Recognition of a GyrI-like domain by a helical minibinder

A tryptophan, set between a proline and an alanine on one side and another proline on the other, marked this site on the GyrI-like domain-containing protein of Roseateles chitosanitabidus. Every structure and binding effect described here was computed, and none was measured.

Target sequence: MDPKIVDLPEIPVIGMAIDTVPVSPDIPAMWPRFVARMDEIGPVAEPGVSYGVMEGCGPEAASDARLRYMAAVPVTPESALPEGLSRWAIPAGTYAVLRWPFGEIAQGFDFLYRQWLPASSWTLRAGPHFERYGDDFDPRDPNAILEIGLPVNAKASGT

Starting binder, 75 residues: DLDEEYNIMAFYAAVMIKFYQKLLRIREERKKNGEDPEEVIKKARKIMDEFIEANDDNFEEFEDMFEEFVKKLRR

Co-folded model of the target and the binder:
Amino acid sequence: MDPKIVDLPEIPVIGMAIDTVPVSPDIPAMWPRFVARMDEIGPVAEPGVSYGVMEGCGPEAASDARLRYMAAVPVTPESALPEGLSRWAIPAGTYAVLRWPFGEIAQGFDFLYRQWLPASSWTLRAGPHFERYGDDFDPRDPNAILEIGLPVNAKASGT
Amino acid sequence: DLDEEYNIMAFYAAVMIKFYQKLLRIREERKKNGEDPEEVIKKARKIMDEFIEANDDNFEEFEDMFEEFVKKLRR
């Protein structure tokens, strides 16, 4: 199972951020709080799409490492920042994007960090990692799929 | 144990997010098309009923979100 390598444009987002640890119940617990604020955000760039955007993760992060997680929606340049929410972005660049079962997000990132990345032609690049819930994502579907992504650069040849 | 709690909470959160995103889409369509608020409320109730049918253990949360949506729509 291999991720797709894609070049993405910058994806500006507005959301609600917390400081936490990997696989913390704080992450799903914060989403209802963000949902209560979603009607304040507009215009959105991709209707029905949401992101989890995170920093402080990767193959070198300890299992108890701190990470910053943002529950967010993609926005346009015209979107105003509501009081108490935060603006961020997934920077333009090359990403490895893997389609993965919703109930196994941590295993998907673990596979990318520990199995795929070391065996690949790619190195991890600085920047946020993401989970993308597309418009067709339906958590009631037992086969629900999301996209998980990490920023990558091609390995230098001849090193 | 922690993985099970996380998955249960994540599933619930994802269902709530999808429900509310569908309500927001109807509201945006109303703004663009000048729809009668009562027709928008009918659409929103139909969506709520679909989500409650799929997850009736949490129907109170869906009803609370629906009532708040209706209040904001009628302003």
């Amino acid at each position: 199972m291999d991720p797709k390598i894609v070049d993405l444009p910058e994806i500006p987002v507005i959301g609600m951020a917390i400081d936490t640890v990997p696989v913390s119940p704080d992450i799903p617990a914060m989403w209802p709080r963000f949902v209560a604020r979603m009607d304040e955000i507009g215009p959105v760039a991709e209707p029905g799409v949401s992101y989890g955007v995170m920093e402080g993760c990767g193959p070198e992060a300890a299992s108890d490492a701190r990470l910053r997680y943002m529950a967010a929606v993609p926005v346009t340049p015209e979107s105003a920042l509501p009081e108490g929410l935060s603006r961020w972005a997934i920077p333009a660049g090359t990403y490895a994007v893997l389609r993965w079962p919703f109930g196994e997000i941590a295993q998907g990132f673990d596979f990318l960090y520990r199995q795929w990345l070391p065996a690949s032609s790619w190195t991890l690049r600085a920047g946020p990692h993401f989970e993308r819930y597309g418009d067709d994502f339906d958590p009631r579907d037992p086969n629900a799929i999301l996209e998980i992504g990490l920023p990558v650069n091609a390995k230098a040849s001849g090193t | 144990d922690l993985d099970e709690e996380y998955n249960i909470m994540a599933f619930y959160a994802a269902v709530m997010i999808k429900f509310y995103q569908k309500l927001l889409r109807i509201r945006e369509e109303r703004k663009k098309n000048g729809e009668d608020p009562e027709e928008v409320i009918k659409k929103a109730r139909k969506i709520m009923d679909e989500f409650i049918e799929a997850n009736d253990d949490n129907f109170e949360e869906f009803e609370d979100m629906f009532e708040e949506f209706v209040k904001k729509l009628r302003r």

The binder's first helix lay across the target's helix bearing Trp31 and reached the loops around Gly48, Phe102 and Pro139. Each design changed the binder alone and was compared with the reference, the best design up to that point.

1. Relative to the reference, Tyr6Val left the predicted interaction about as strong. The first-helix tyrosine had rested against target Val23, Ser24 and Pro28; valine gave up Val23 and reached Pro25. A smaller nonpolar group apparently served this proline-rich patch equally well. The reference stood.

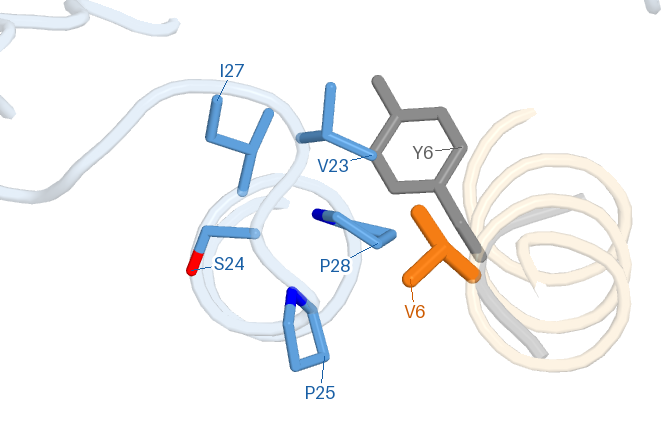
Tyr6Val beside target Val23, Ser24, Pro25 and Pro28, with the old side chain gray, the new one orange and target residues blue. Only one of the repeated predictions is pictured each time, with dashes for its possible hydrogen bonds; the text follows the consensus of the predictions, so the two can differ.

2. With Tyr6Glu, the modelled complex seemed more loosely bound, and the change was dropped. The binder could not be placed reliably, so its new contacts were unknown. A carboxylate, costly to strip of water, probably suited the patch less well than tyrosine or valine.

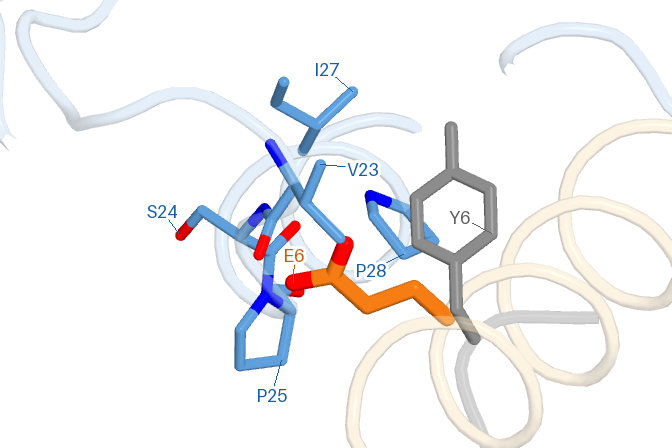
Tyr6Glu near target Val23, Ser24, Pro25 and Pro28.

3. The predicted verdict on Leu24Gly was worse, and leucine stayed. Farther along the first helix, it had covered target Met38 and Asp39. The variant's position was uncertain, but glycine offers no side chain for packing and tends to weaken helices; either could have mattered.

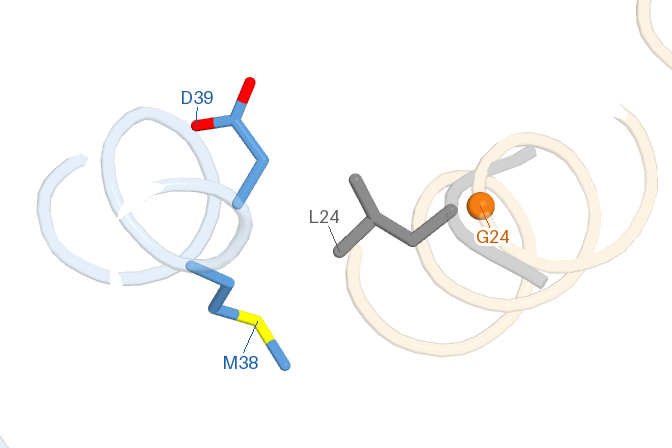
Leu24Gly near target Met38 and Asp39.

4. Tyr20Arg+Glu50Lys weakened the predicted interaction and was discarded. The tyrosine had lain against target Val35, Met38 and Asp39, while the second-helix glutamate only grazed target Arg140. No dependable arrangement emerged. Positive charge may have suited neither the nonpolar residues nor the arginine, but the two effects could not be separated.

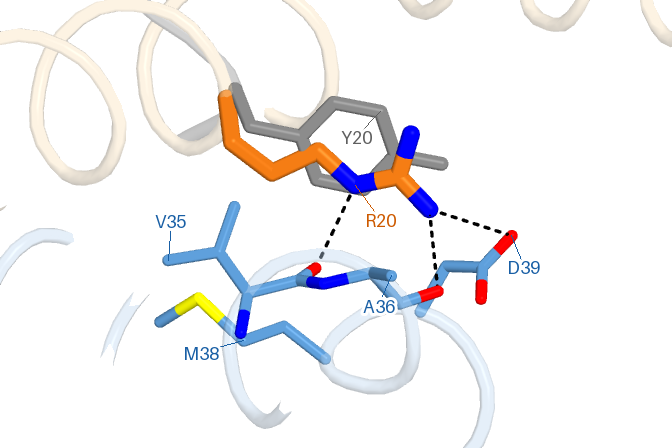
Tyr20Arg near target Val35, Met38 and Asp39.

5. With Ala14Met, the modelled complex seemed more tightly bound. Midway along the first helix, alanine had touched target Phe102 and Pro139. Methionine kept both and extended to Trp31, Tyr133 and Phe137, suggesting that its flexible, nonpolar chain filled an aromatic pocket left largely vacant. This design became the reference.

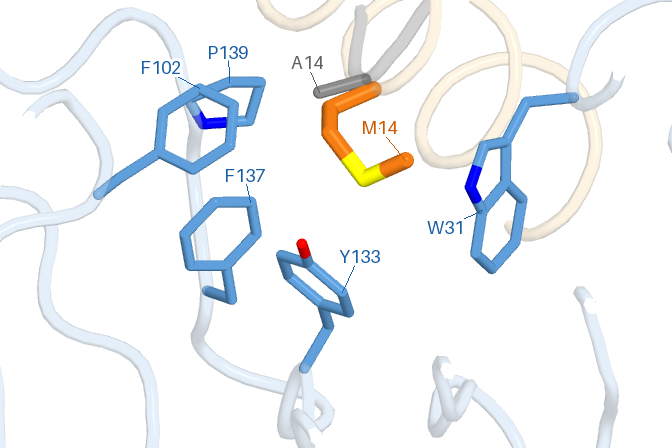
Ala14Met among target Trp31, Phe102, Tyr133, Phe137 and Pro139.

6. Ala13Ile, one position away, was predicted to be far worse and was not kept. The binder's alanine had sat directly against target Trp31, and the variant found no convincing placement. A branched side chain probably lacked room where the two helices approached closely.

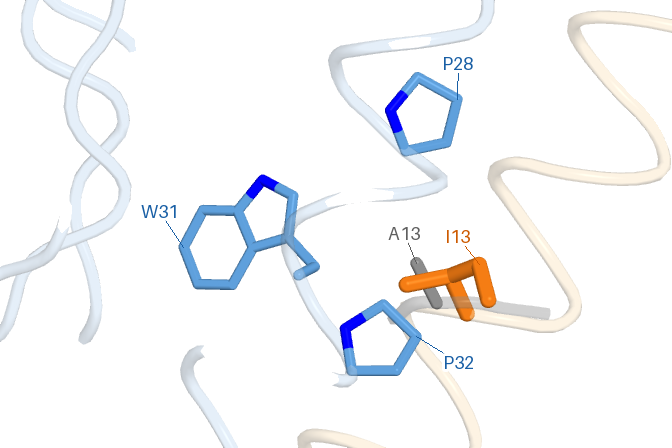
Ala13Ile near target Pro28, Trp31 and Pro32.

7. Relative to the reference, Tyr20Met strengthened the predicted interaction and was carried forward. Tyrosine had been contacting target Val35 and Asp39; methionine lay against Val35 and Met38. A pliable hydrophobic chain plausibly matched this surface better, even though binder Met9 lost target Pro25 and binder Gln21 lost target Met38.

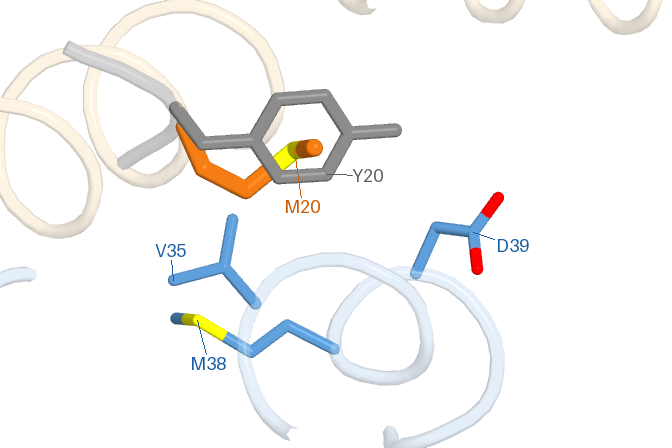
Tyr20Met beside target Val35, Met38 and Asp39.

8. With Glu63Lys, the modelled complex seemed just as tightly bound, so the reference stood. Neither side chain at this third-helix position consistently met the target, which may explain the tolerance of a charge reversal. Binder Asn7 gained a hydrogen bond to the backbone of target Gly103, and binder Met9 regained target Pro25, without evident benefit.

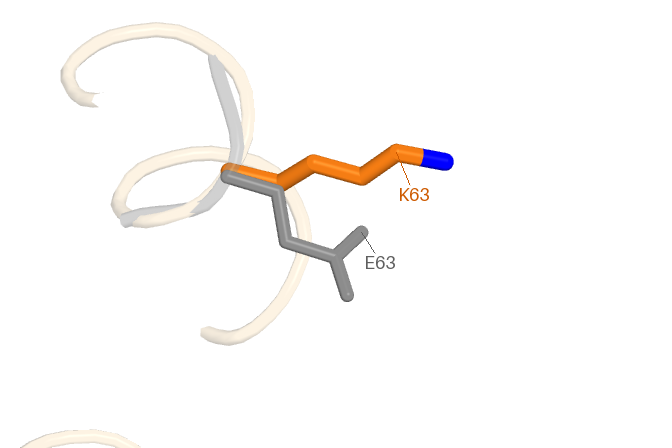
Glu63Lys, with no target residue close enough to be drawn.

9. For Met14Leu, the prediction was worse, and methionine remained. Leucine still met target Phe102, Tyr133, Phe137 and Pro139 but missed Trp31. Its shorter, forked chain apparently filled the pocket less completely, despite new contacts from binder Ile17 and Gln21 to target Met38.

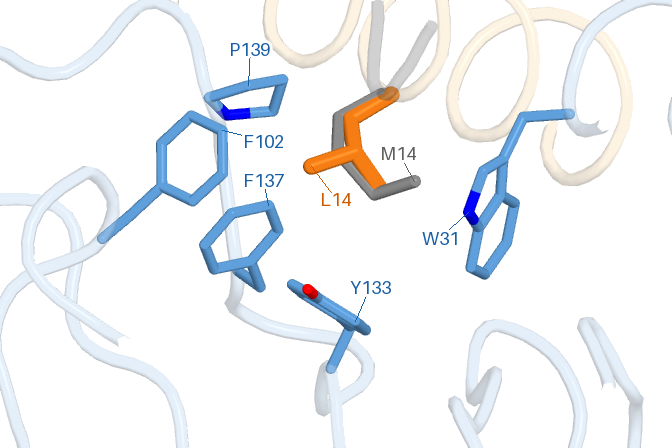
Met14Leu among target Trp31, Phe102, Tyr133, Phe137 and Pro139.

10. Glu50Pro weakened the predicted interaction and was set aside. The glancing contact with target Arg140 vanished, as did binder Phe51's packing there and binder Lys72's salt bridge to target Asp39. Binder Arg45 paired with Asp39 instead, and binder Met48 reached target Val35. Proline, which lacks a backbone amide hydrogen, may have distorted the second helix.

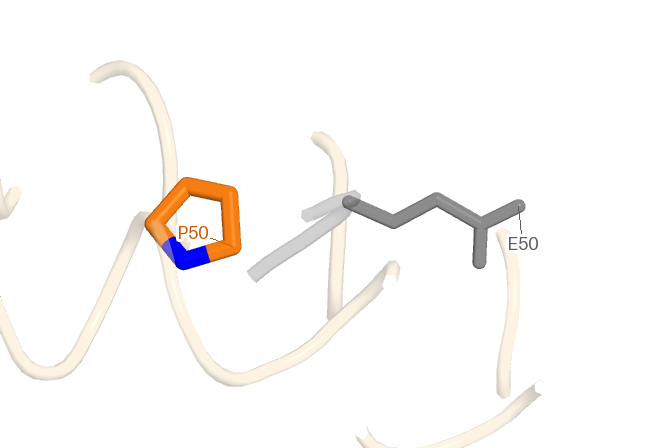
Glu50Pro, with the old binder laid onto the new pose and no target residue close enough to be drawn.

11. With Phe11Leu, the modelled complex seemed about as tightly bound, and the reference was unchanged. The first-helix phenylalanine had touched target Pro139 and Arg140; leucine kept only Pro139. Binder Phe51 also left Arg140, suggesting that packing against this arginine contributed little.

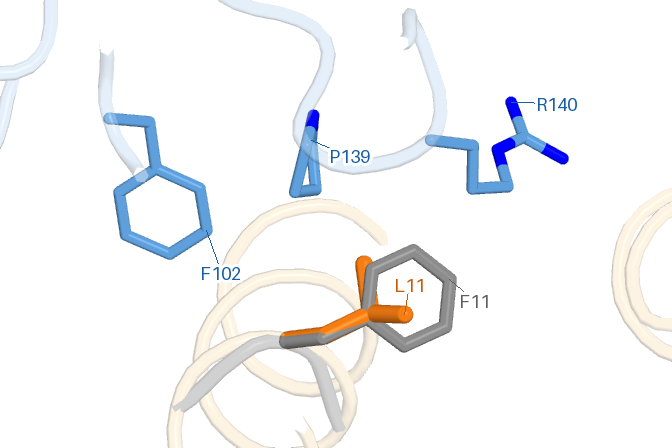
Phe11Leu near target Phe102, Pro139 and Arg140.

12. Lys18Gly+Lys72Leu was predicted to be far worse and was discarded. Binder Lys18, on the first helix, had hydrogen-bonded to the backbone of target Gly48, Gly134 and Asp135 while lying against Phe137 and Pro139. Binder Lys72, on the third, had formed a salt bridge with target Asp39. Neither replacement could supply those polar bonds, but the pose was unreliable and the loss could not be apportioned.

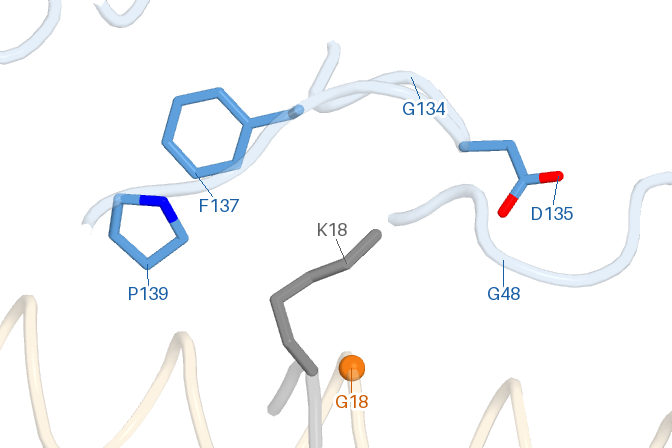
Lys18Gly near target Gly48, Gly134, Asp135, Phe137 and Pro139, with the variant laid onto the earlier design's pose.

13. Relative to the reference, Met20Gln+Gln21Leu weakened the predicted interaction and was not adopted. Glutamine kept methionine's contacts with target Val35 and Met38 and added a hydrogen bond to the Val35 backbone. The adjacent leucine kept target Gly48 and added Met38. These gains did not explain the result, although partly burying a polar amide at position 20 may have been costly.

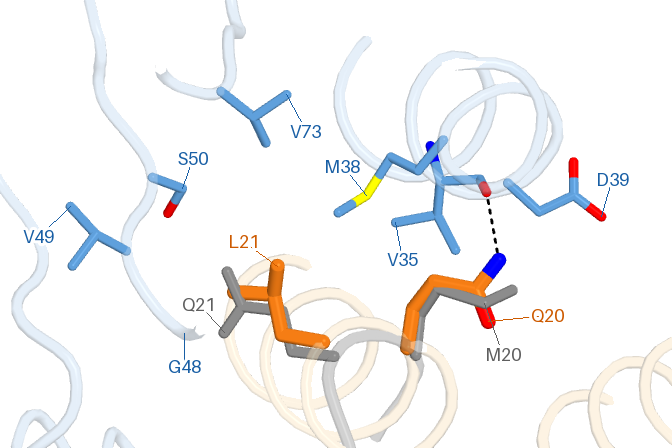
Met20Gln+Gln21Leu near target Val35, Met38, Asp39 and Gly48.

14. With Ala10Asp+Met20Ser, the modelled complex seemed much more loosely bound, and both changes were dropped. The first-helix alanine had touched target Phe102; aspartate brought a charge against both Phe102 and Pro28. Serine lost target Val35 and scarcely reached Met38, while binder Leu24 also lost Met38. Buried charge and diminished packing were both plausible causes.

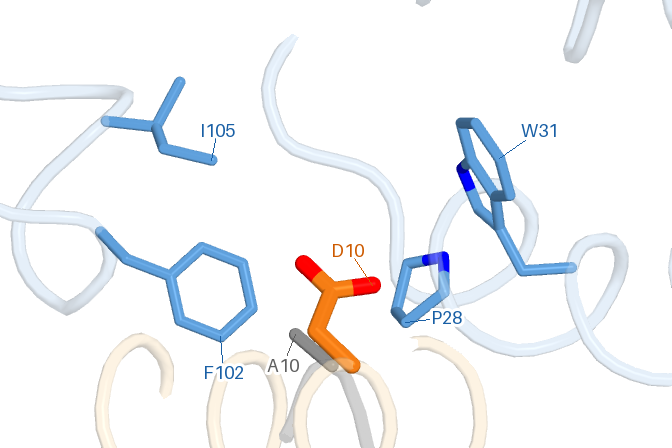
Ala10Asp near target Pro28, Trp31, Phe102 and Ile105.

15. The predicted verdict on Lys18Ala was far worse, so lysine stayed. Alanine retained target Pro139 but lost Phe137 and the hydrogen bonds to Gly48, Gly134 and Asp135. New packing by binder Met9, Phe11 and Ala13 did not compensate. This single change isolated the lysine, whose ammonium group probably anchored the helix among backbone carbonyls.

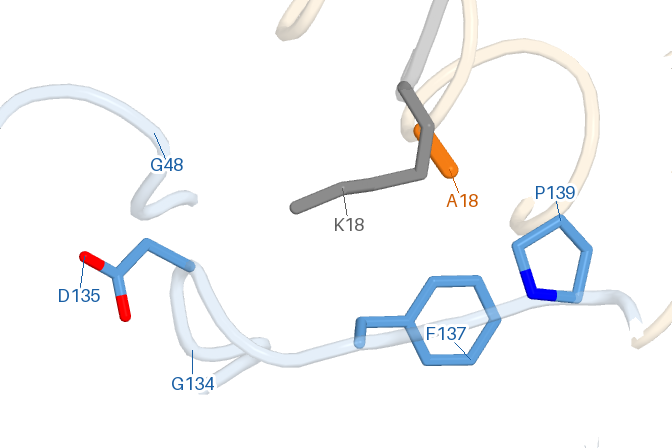
Lys18Ala near target Gly48, Gly134, Asp135, Phe137 and Pro139.

16. Lys18Phe+Lys72Val greatly weakened the predicted interaction and was discarded. Phenylalanine spread along target Phe137, Asp138, Pro139 and Arg140 but made none of lysine's hydrogen bonds. Valine touched target Asp39 without a salt bridge, and binder Arg27 lost its bond to that residue's backbone. Bulk apparently could not replace polar anchoring, though both changes may have contributed.

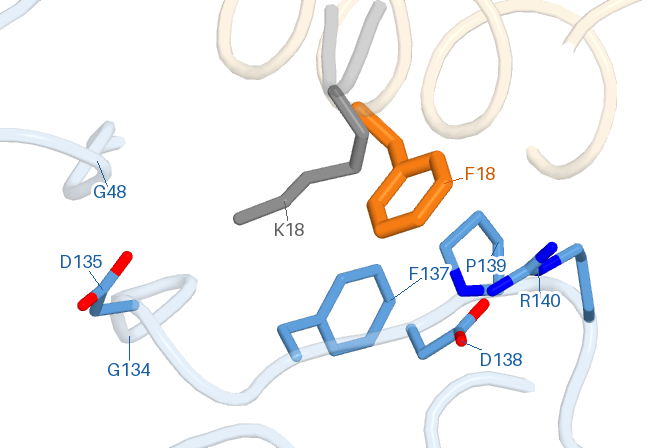
Lys18Phe near target Gly48, Gly134, Asp135 and the loop from Phe137 to Arg140.

17. With Met14Phe+Ile17Val, the modelled complex seemed more tightly bound, and the design became the reference. Phenylalanine met the same pocket residues as methionine, and valine, a helical turn away, kept isoleucine's contacts with target Trp31 and Val35. Binder Asn7 gained a hydrogen bond to the backbone of target Gly103, and binder Ala13 shifted from target Trp31 to Pro32. The ring may have complemented the aromatic walls while valine made room, but neither change was tested alone.

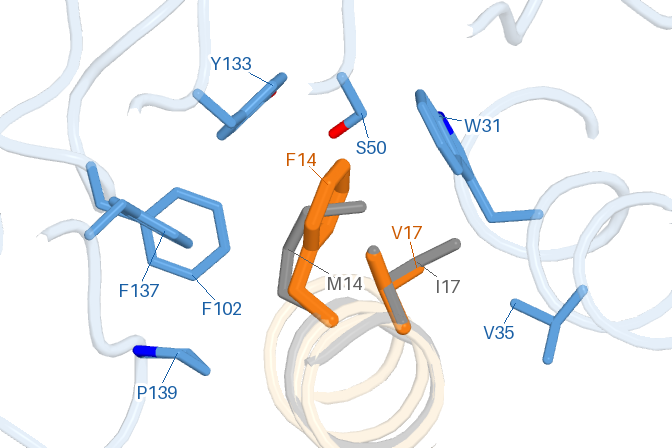
Met14Phe+Ile17Val among target Trp31, Val35, Phe102, Tyr133, Phe137 and Pro139.

The best design differed from the start by Ala14Phe+Ile17Val+Tyr20Met. It was predicted to bind far better, through a confidently modelled interface.

Final sequence: DLDEEYNIMAFYAFVMVKFMQKLLRIREERKKNGEDPEEVIKKARKIMDEFIEANDDNFEEFEDMFEEFVKKLRR

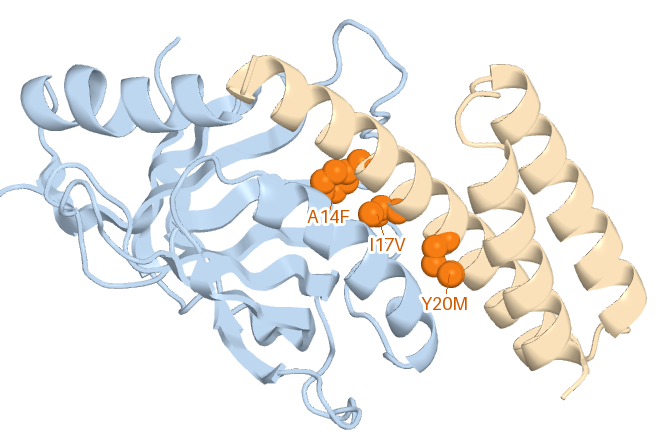
The final complex, with the target pale blue, the binder pale orange and the side chains that differ from the start as orange spheres.

The predictions favored an interface carried by the binder's first helix. Position 14 called for a large hydrophobic side chain reaching target Trp31: methionine, or phenylalanine with valine at 17. Position 18 called for lysine, which in the final design hydrogen-bonded to the backbone of target Gly48, Asp135 and Phe137. Methionine at 20 and leucine at 24 suited the surface around target Met38, and position 13 favored a small residue. Position 6 accepted tyrosine or valine, and position 11 phenylalanine or leucine.

The predictions disfavored replacing binder Lys18, and likewise glutamate at 6, isoleucine at 13, glycine at 24 and proline at 50. Charged or polar replacements at 10 and 20 also looked unfavorable, although these were tested only in combinations.